A tryptophan sat at the heart of this site on a bacterial virulence factor domain-containing protein, where strands meet helices. The binder was an antibody Fv. All structures and effects below were predicted by a model, and none was verified by experiment.

Target: MTSRQGRSRNRRSRSELVVIYWRDIPAQVTARFGEEKMAVTLHRRFQAAIDRAAMVAGKKTYDEYISEWRRTSRPCQGNVEEEARRAAARLEQEYPSDRVRAIASNGGFEESASEEGTS

Starting design: VH: QVQLVQSGAEVKKPGASVKVSCKASGYDIEKYGLNWVRQATGQGLEWMGGMVLFFENDGYAQKFQGRVTMTTNTAISTAYMELSSLRSEDTAVYYCVRMPGLKPKFKFKHGEQPWGQGTLVTVSS VL: QSVLTQPPSASGTPGQRVTISCSGSSSNNDEFYVSWYQQLPGTAPKLLIYSNNNRLSGVPDRFSGSKSGTSASLAIGGLQSEDEADYYCAAYYGTEPAKYVFGGGTRLTVL

Co-folded model of the target and the binder:
């Protein structure tokens, strides 16, 4: 049912990969090109870590919590579904449970890049 | 100070579509969930669907899947609900509303959760 | 799917405590939350209680919510004439964005 009829956004319709974070904890990846998009939510441990981080950070109101959501984007190419799933899989590998727990215990902030396992 | 202001009443014939607008002020429409709820005269509330634009996720009540489309124009902080293939039983007041979500699991204090003033859609036979 | 049952009406006199029930059955895994809404005549509804028992800021503490299993209730203590309204429970569940189901509503009359 997902036929693409007559849509050729071309280069003006930028391909991009968006990663959504709460502070330094990733939660979701979206790839888009023109009208096509694919969003992938990361494993439940990431949201659990975000909940923990918000508690550690002393967030008391929903507005204080929501304000920490941010997004990053970069150009991407190729199939949006393939790009979104690949980026999600990479994030899952880069953020094992121990790393995610450490970020959560530090209120959602990761230490400097000199610590192994980053990027 | 958080407000949702909807477009005016509409009269439609069966088979037509209606598009109701909802302009948000006082908050970032992208980060909060926005829902659509309707109420026929003298009847109860019926949830139609909701979306959180920041996460690009939405959900629709099964009854309305295939007939309802929710979109947002962030440049003017305005959400839209379009209901197609209208029938007389779609006559109702339609509300846009901020409603509580499932995240995060621990409890935060919420401020106001506004409802729009409602938009009467009449489908005359 | 989920069905929420409320009594169609309730009544009390000023100063009394009134309880409005909300009973549900769900084909889902039962992880759901309940919210309560008040609708004054001629107005849009407003949220009173979320996440089963949390009062929204500005809601008087004489309003309280509770949930046990698939049953929930709204209690209104020290009933006042301005409490005369329609009250709706709603269950919300699933994944974000949450899905909602409203109860049929309870018309509260203050005598």
């Amino acid at each position: 049912m997902t036929s693409r009829q007559g849509r050729s956004r071309n280069r003006r319709s930028r391909s991009e990969l968006v990663v959504i974070y709460w502070r330094d904890i990733p939660a979701q990846v979206t790839a888009r090109f023109g009208e096509e998009k694919m969003a992938v939510t990361l494993h439940r441990r990431f949201q659990a870590a975000i909940d923990r981080a918000a508690m550690v950070a002393g967030k008391k109101t929903y507005d204080e919590y929501i304000s920490e959501w941010r997004r990053t984007s970069r150009p991407c190419q190729g199939n949006v579904e393939e790009e979104a799933r690949r980026a999600a899989a990479r994030l899952e590998q880069e953020y094992p449970s121990d790393r995610v727990r450490a970020i959560a215990s530090n209120g959602g902030f990761e230490e400097s890049a000199s610590e192994e396992g980053t990027s | 100070q958080v407000q949702l202001v909807q477009s005016g009443a509409e009269v439609k014939k069966p088979g037509a579509s209606v598009k109701v607008s909802c302009k948000a002020s006082g908050y970032d429409i992208e980060k909060y969930g926005l829902n659509w709820v309707r109420q026929a005269t003298g009847q109860g509330l019926e949830w139609m669907g909701g979306m959180v634009l920041f996460f690009e996720n939405d959900g629709y009540a099964q009854k309305f899947q295939g007939r309802v489309t929710m979109t947002t124009n962030t440049a003017i902080s305005t959400a839209y609900m379009e209901l197609s293939s209208l029938r007389s039983e779609d006559t109702a007041v339609y509300y846009c509303v901020r409603m509580p979500g499932l995240k995060p699991k621990f409890k935060f204090k919420h401020g106001e959760q506004p409802w729009g003033q409602g938009t009467l859609v009449t489908v005359s036979s | 799917q989920s069905v929420l049952t409320q009594p169609p009406s309730a009544s009390g006199t000023p100063g009394q405590r009134v309880t409005i029930s909300c009973s549900g059955s769900s084909s889902n895994n039962d992880e759901f939350y309940v919210s309560w809404y008040q609708q004054l005549p001629g107005t849009a509804p407003k949220l009173l209680i979320y996440s089963n028992n949390n009062r929204l800021s500005g809601v008087p503490d004489r309003f309280s919510g509770s949930k046990s299993g698939t049953s929930a209730s709204l209690a209104i203590g020290g009933l006042q004439s301005e409490d005369e309204a329609d009250y709706y429970c709603a269950a919300y569940y699933g994944t974000e964005p949450a899905k909602y189901v409203f109860g049929g509503g309870t018309r509260l009359t203050v005598l």

H: and L: mark heavy- and light-chain residues, numbered sequentially along each chain. Target residues, such as that tryptophan, W69, carry no prefix. Each round changed the parent sequence, the best design up to that point.

## Round 1

H:E30D+H:K31W changed a glutamate salt-bridged to R71 and a lysine that lay against I66 and W69, hydrogen-bonding to the latter's backbone. The predicted consequence for complex formation was a large loss. The antibody could not be placed reliably, so no contacts explained it.

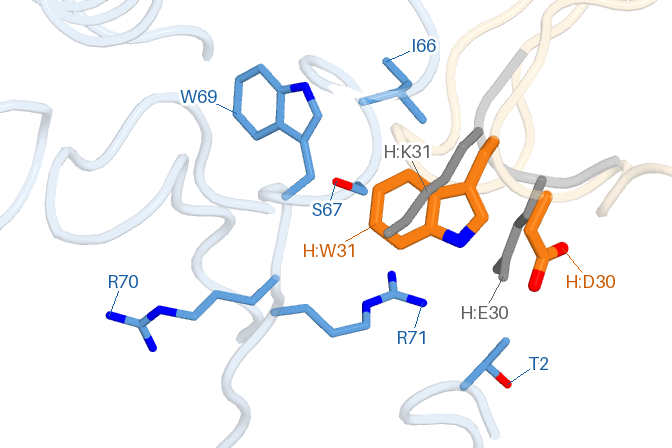
H:E30D+H:K31W near I66, W69 and R71, with old side chains gray, new ones orange and target residues blue. Dashes in these pictures mark polar contacts in a single prediction; the discussion ignores those that don't recur across predictions.

## Round 2

H:F54Y+H:F55L replaced phenylalanines resting on I20 and W69, with H:F54 also reaching R70 and R71, and H:F55 reaching Q28. The predicted effect was much weaker binding. In a shifted pose, the tyrosine left I20, the leucine left W69, and the H:E30 salt bridge broke. The original pair probably fitted this hydrophobic patch better.

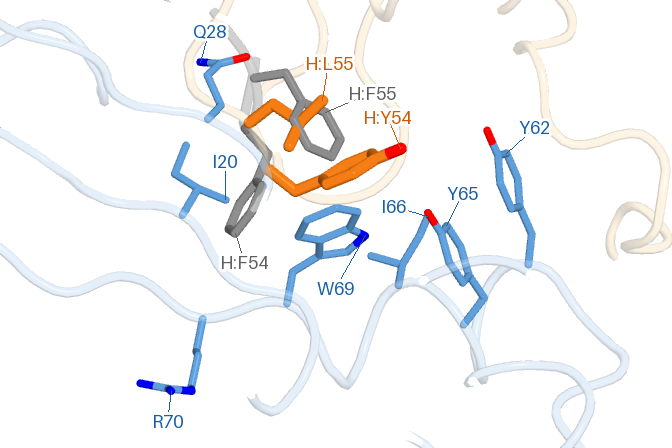
H:F54Y+H:F55L beside I20, Q28, I66 and W69.

## Round 3

H:K103R+H:P104S changed a lysine touching Q47 and a proline against Y62 and Y65. Modelled in the complex, the variant seemed a stronger binder, and it became the parent sequence. The arginine reached W69 and hydrogen-bonded to Q28, while its backbone bonded to Q47 and Y65. The serine kept Y65 and bonded to D51. Both offered new hydrogen-bond donors to a partly polar surface, so either may have helped.

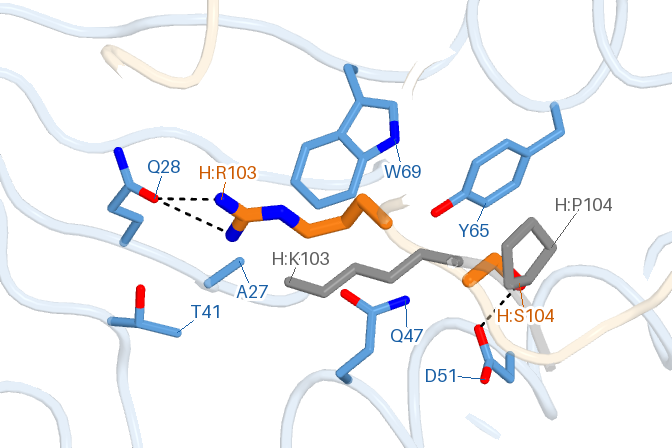
H:K103R+H:P104S among Q28, Q47, D51, Y65 and W69.

## Round 4

H:F54Q+H:H110I replaced the ring spanning I20 and W69 through R71, and a histidine against Y62. Predicted affinity fell sharply. The isoleucine still met Y62, but the glutamine made only a hydrogen bond to the W69 backbone, probably a poor trade for broad nonpolar contact.

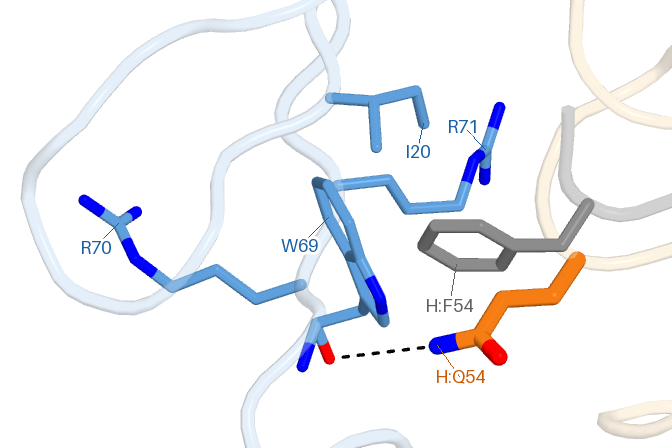
H:F54Q with I20, W69, R70 and R71.

## Round 5

H:F54R+L:E96T changed the same ring and a glutamate that grazed T41. The computed consequence was greatly weakened binding. The pose moved, and the threonine met A39 and bonded to T41. The arginine held only the W69 backbone, again suggesting that the ring's packing was missed.

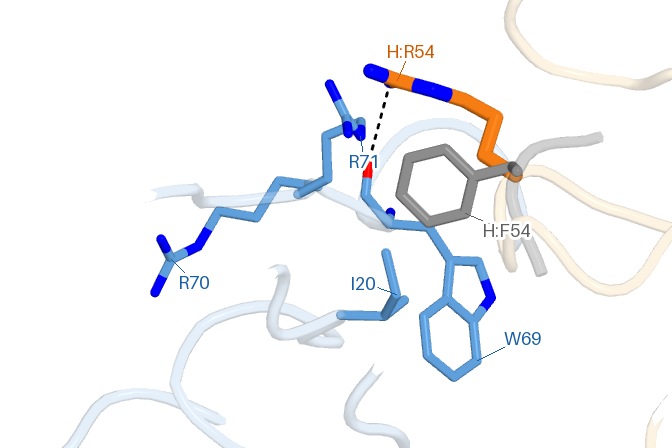
H:F54R near I20, W69, R70 and R71.

## Round 6

H:F54R+H:G101R paired that ring substitution with a change to a glycine just within reach of Y62. For complex formation, the prediction was a loss. The antibody shifted, and both arginines merely skimmed the target, apparently adding charge without replacing the lost packing.

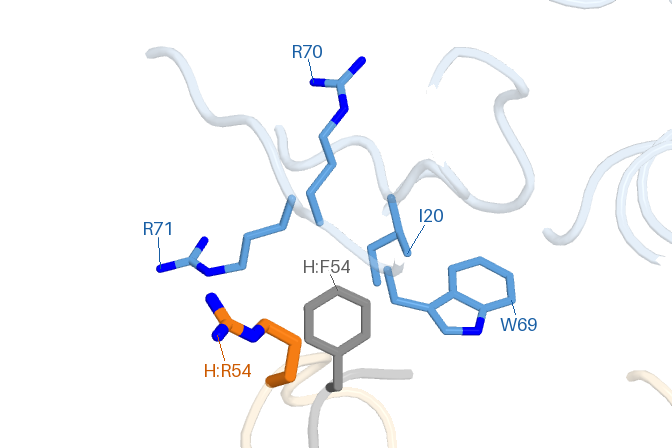
H:F54R alongside I20 and W69 through R71.

## Round 7

H:E56K+H:F108L changed a glutamate that touched T30 and salt-bridged R32 and K37, and a phenylalanine against A54, K59, T61, Y62 and Y65. Binding was expected to get stronger, and both changes joined the parent sequence.

In a new pose, the lysine paired with E16 and lay along V18 and R32, despite the like charges of R32 and R71. The leucine kept only Y62. Backbone hydrogen bonds formed from H:F54 to R71, H:F55 to T30 and H:D58 to K37, while those from H:F55 to Q28 and H:K105 to D51 broke. Better seating along the strands may explain the gain, though neither change was tested alone.

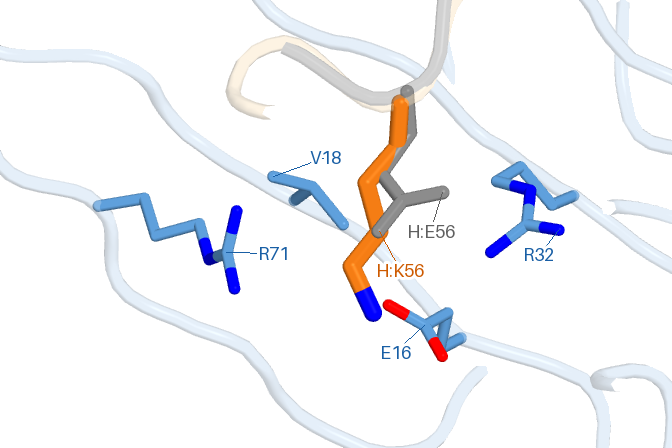
H:E56K near E16, V18, R32 and R71, with the old binder overlaid on the new pose.

## Round 8

H:F54I+H:F106Y changed the ring over I20 and W69 and another against K59, Y62 and Y65. The modelled variant seemed a far weaker binder. The tyrosine bonded to the K59 backbone, while the isoleucine kept W69 and R70 but lost I20. Hydrophobicity alone may not have replaced a flat ring's reach.

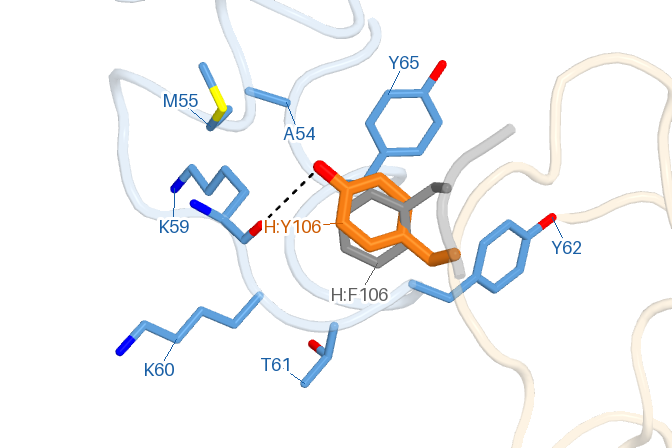
H:F106Y beside K59, K60, T61, Y62 and Y65.

## Round 9

H:K56D+H:F106Y replaced the lysine paired with E16 and the ring against K59, Y62 and Y65. Predicted affinity dropped steeply. The tyrosine added K60 and T61, and the aspartate salt-bridged R32 and K37. However, the pose shifted and the backbone bonds to T30 and K37 vanished, plausibly undoing the seating from round 7.

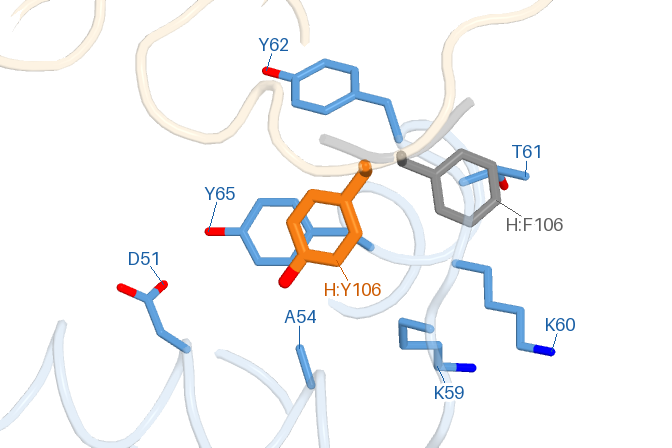
H:F106Y near K59, Y62 and Y65, with the old binder superposed on the new pose.

## Round 10

H:F106Y+L:Y100R changed that same ring and a tyrosine with no lasting target contact. The predicted consequence was severely weakened binding. H:Y106 stayed on Y62 and Y65, and the arginine found no steady partner. Backbone bonds to R71 and T30 disappeared, but the local contacts did not explain why.

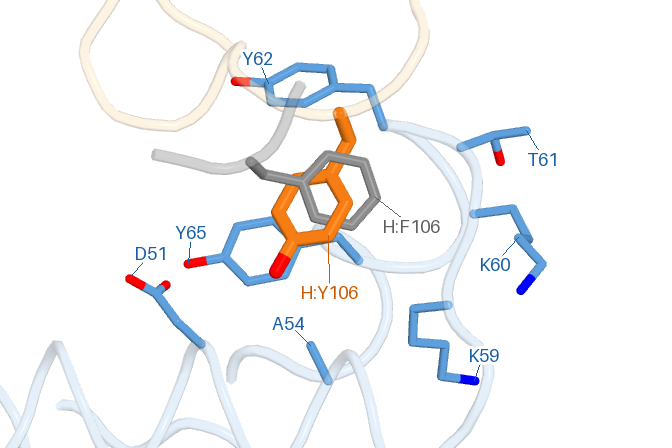
H:F106Y with A54, T61, Y62 and Y65.

## Round 11

H:L53P+H:K56D changed a leucine brushing R71 and the lysine paired with E16. Computed complex formation suffered a large loss. The proline remained peripheral, the aspartate paired with K37, and the backbone bonds to T30 and K37 broke again. That repetition cast suspicion on the aspartate, although proline could also have strained the loop.

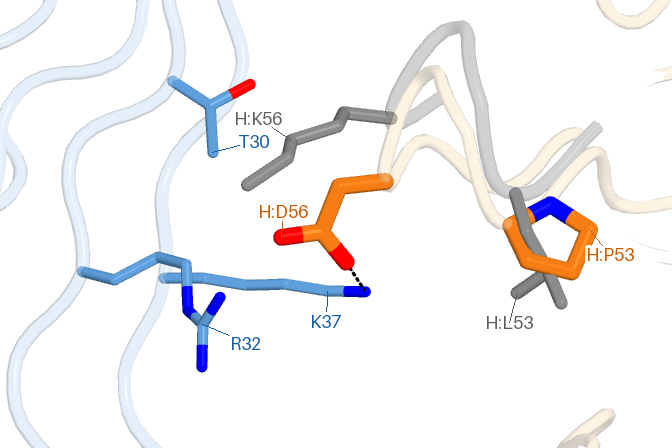
H:L53P+H:K56D near T30, R32 and K37, with the old binder overlaid on the new pose.

## Round 12

H:R103N+H:K105R replaced the arginine against Q47 and W69 and a lysine in faint contact with D51. Binding was predicted to get much weaker. The asparagine bonded to Y65 and the new arginine salt-bridged D51. These probably could not offset leaving Q47 and W69, or the separation of L:T95 from A39 and V40.

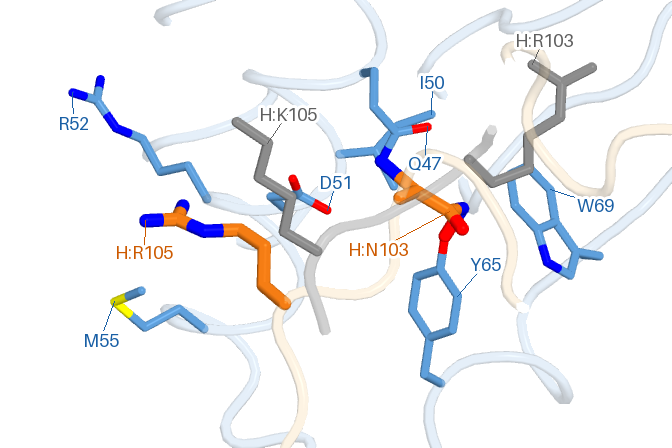
H:R103N+H:K105R among Q47, D51, Y65 and W69.

## Round 13

H:R98K+L:E96F changed an arginine grazing Y62 and a glutamate whose backbone bonded to Q28. In the modelled complex, the variant appeared a much poorer binder. The lysine made no stable contact. The phenylalanine settled on W69 as H:R103 lost it, suggesting competition for that surface.

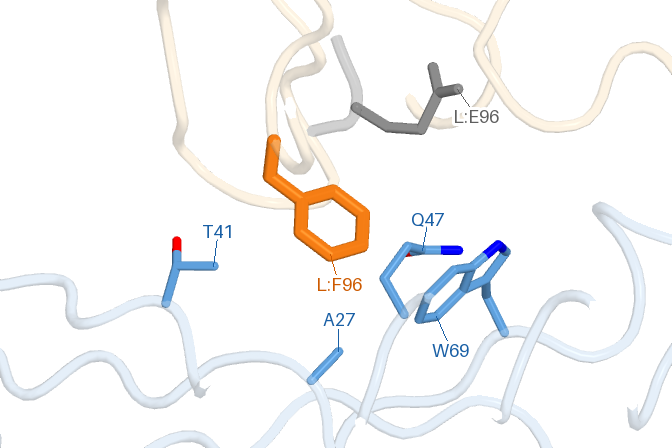
L:E96F near T41, Q47 and W69, with the old binder superposed on the new pose.

## Round 14

H:E30D+H:Y32M changed the glutamate paired with R71 and a tyrosine that lay against Y62 and I66 and bonded to D63. Predicted affinity went far down. The aspartate preserved the salt bridge, and the methionine touched D63 and I66 but lost Y62 and the hydrogen bond. The missing ring and hydroxyl were a plausible cause, though not isolated.

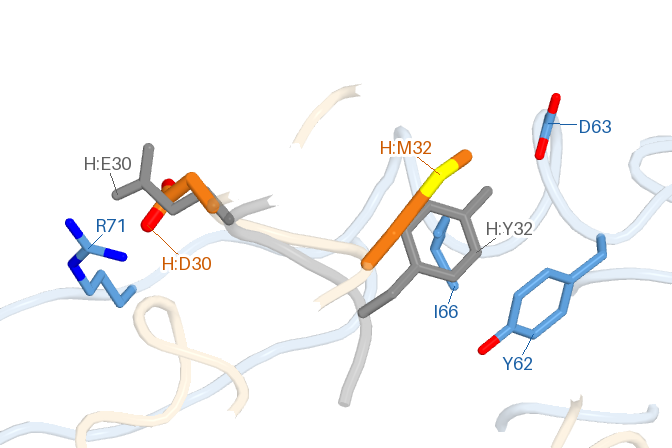
H:E30D+H:Y32M beside Y62, D63, I66 and R71.

## What the predictions favored

The best design carried H:E56K+H:K103R+H:P104S+H:F108L, from rounds 3 and 7. Its interface was confidently modelled, and its predicted binding far exceeded the starting design's.

Final design: VH: QVQLVQSGAEVKKPGASVKVSCKASGYDIEKYGLNWVRQATGQGLEWMGGMVLFFKNDGYAQKFQGRVTMTTNTAISTAYMELSSLRSEDTAVYYCVRMPGLRSKFKLKHGEQPWGQGTLVTVSS VL: QSVLTQPPSASGTPGQRVTISCSGSSSNNDEFYVSWYQQLPGTAPKLLIYSNNNRLSGVPDRFSGSKSGTSASLAIGGLQSEDEADYYCAAYYGTEPAKYVFGGGTRLTVL

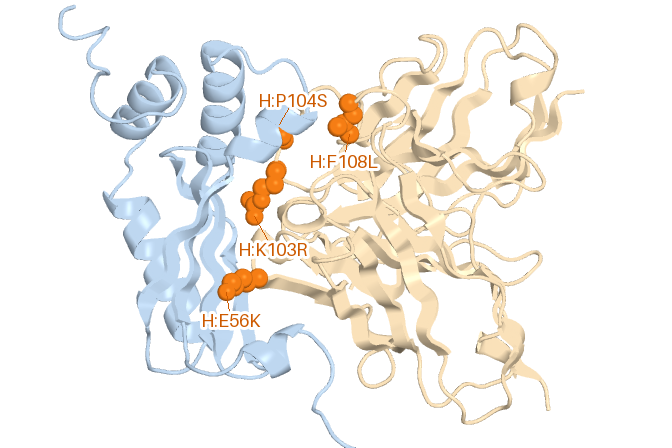
The final complex, with the target pale blue, the binder pale orange and side chains differing from the start as orange spheres.

Because changes came in pairs, each positional preference remained an inference. The predictions favored covering I20 and W69 with phenylalanines at H:54 and H:55, and reaching Q47 and W69 with arginine at H:103, beside a small polar H:104. Along the strands, they favored an acid at H:30 for R71, lysine at H:56 for E16, and backbone bonds to T30, K37 and R71. Around Y62 and I66, the preferred set was lysine at H:31, tyrosine at H:32 and phenylalanine at H:106, with leucine sufficient at H:108.

The changes to avoid, each seen repeatedly in designs predicted to bind worse, were replacement of H:F54, aspartate at H:56 and tyrosine at H:106. New salt bridges did not rescue designs that gave up packing on W69 or the backbone bonds along the strands.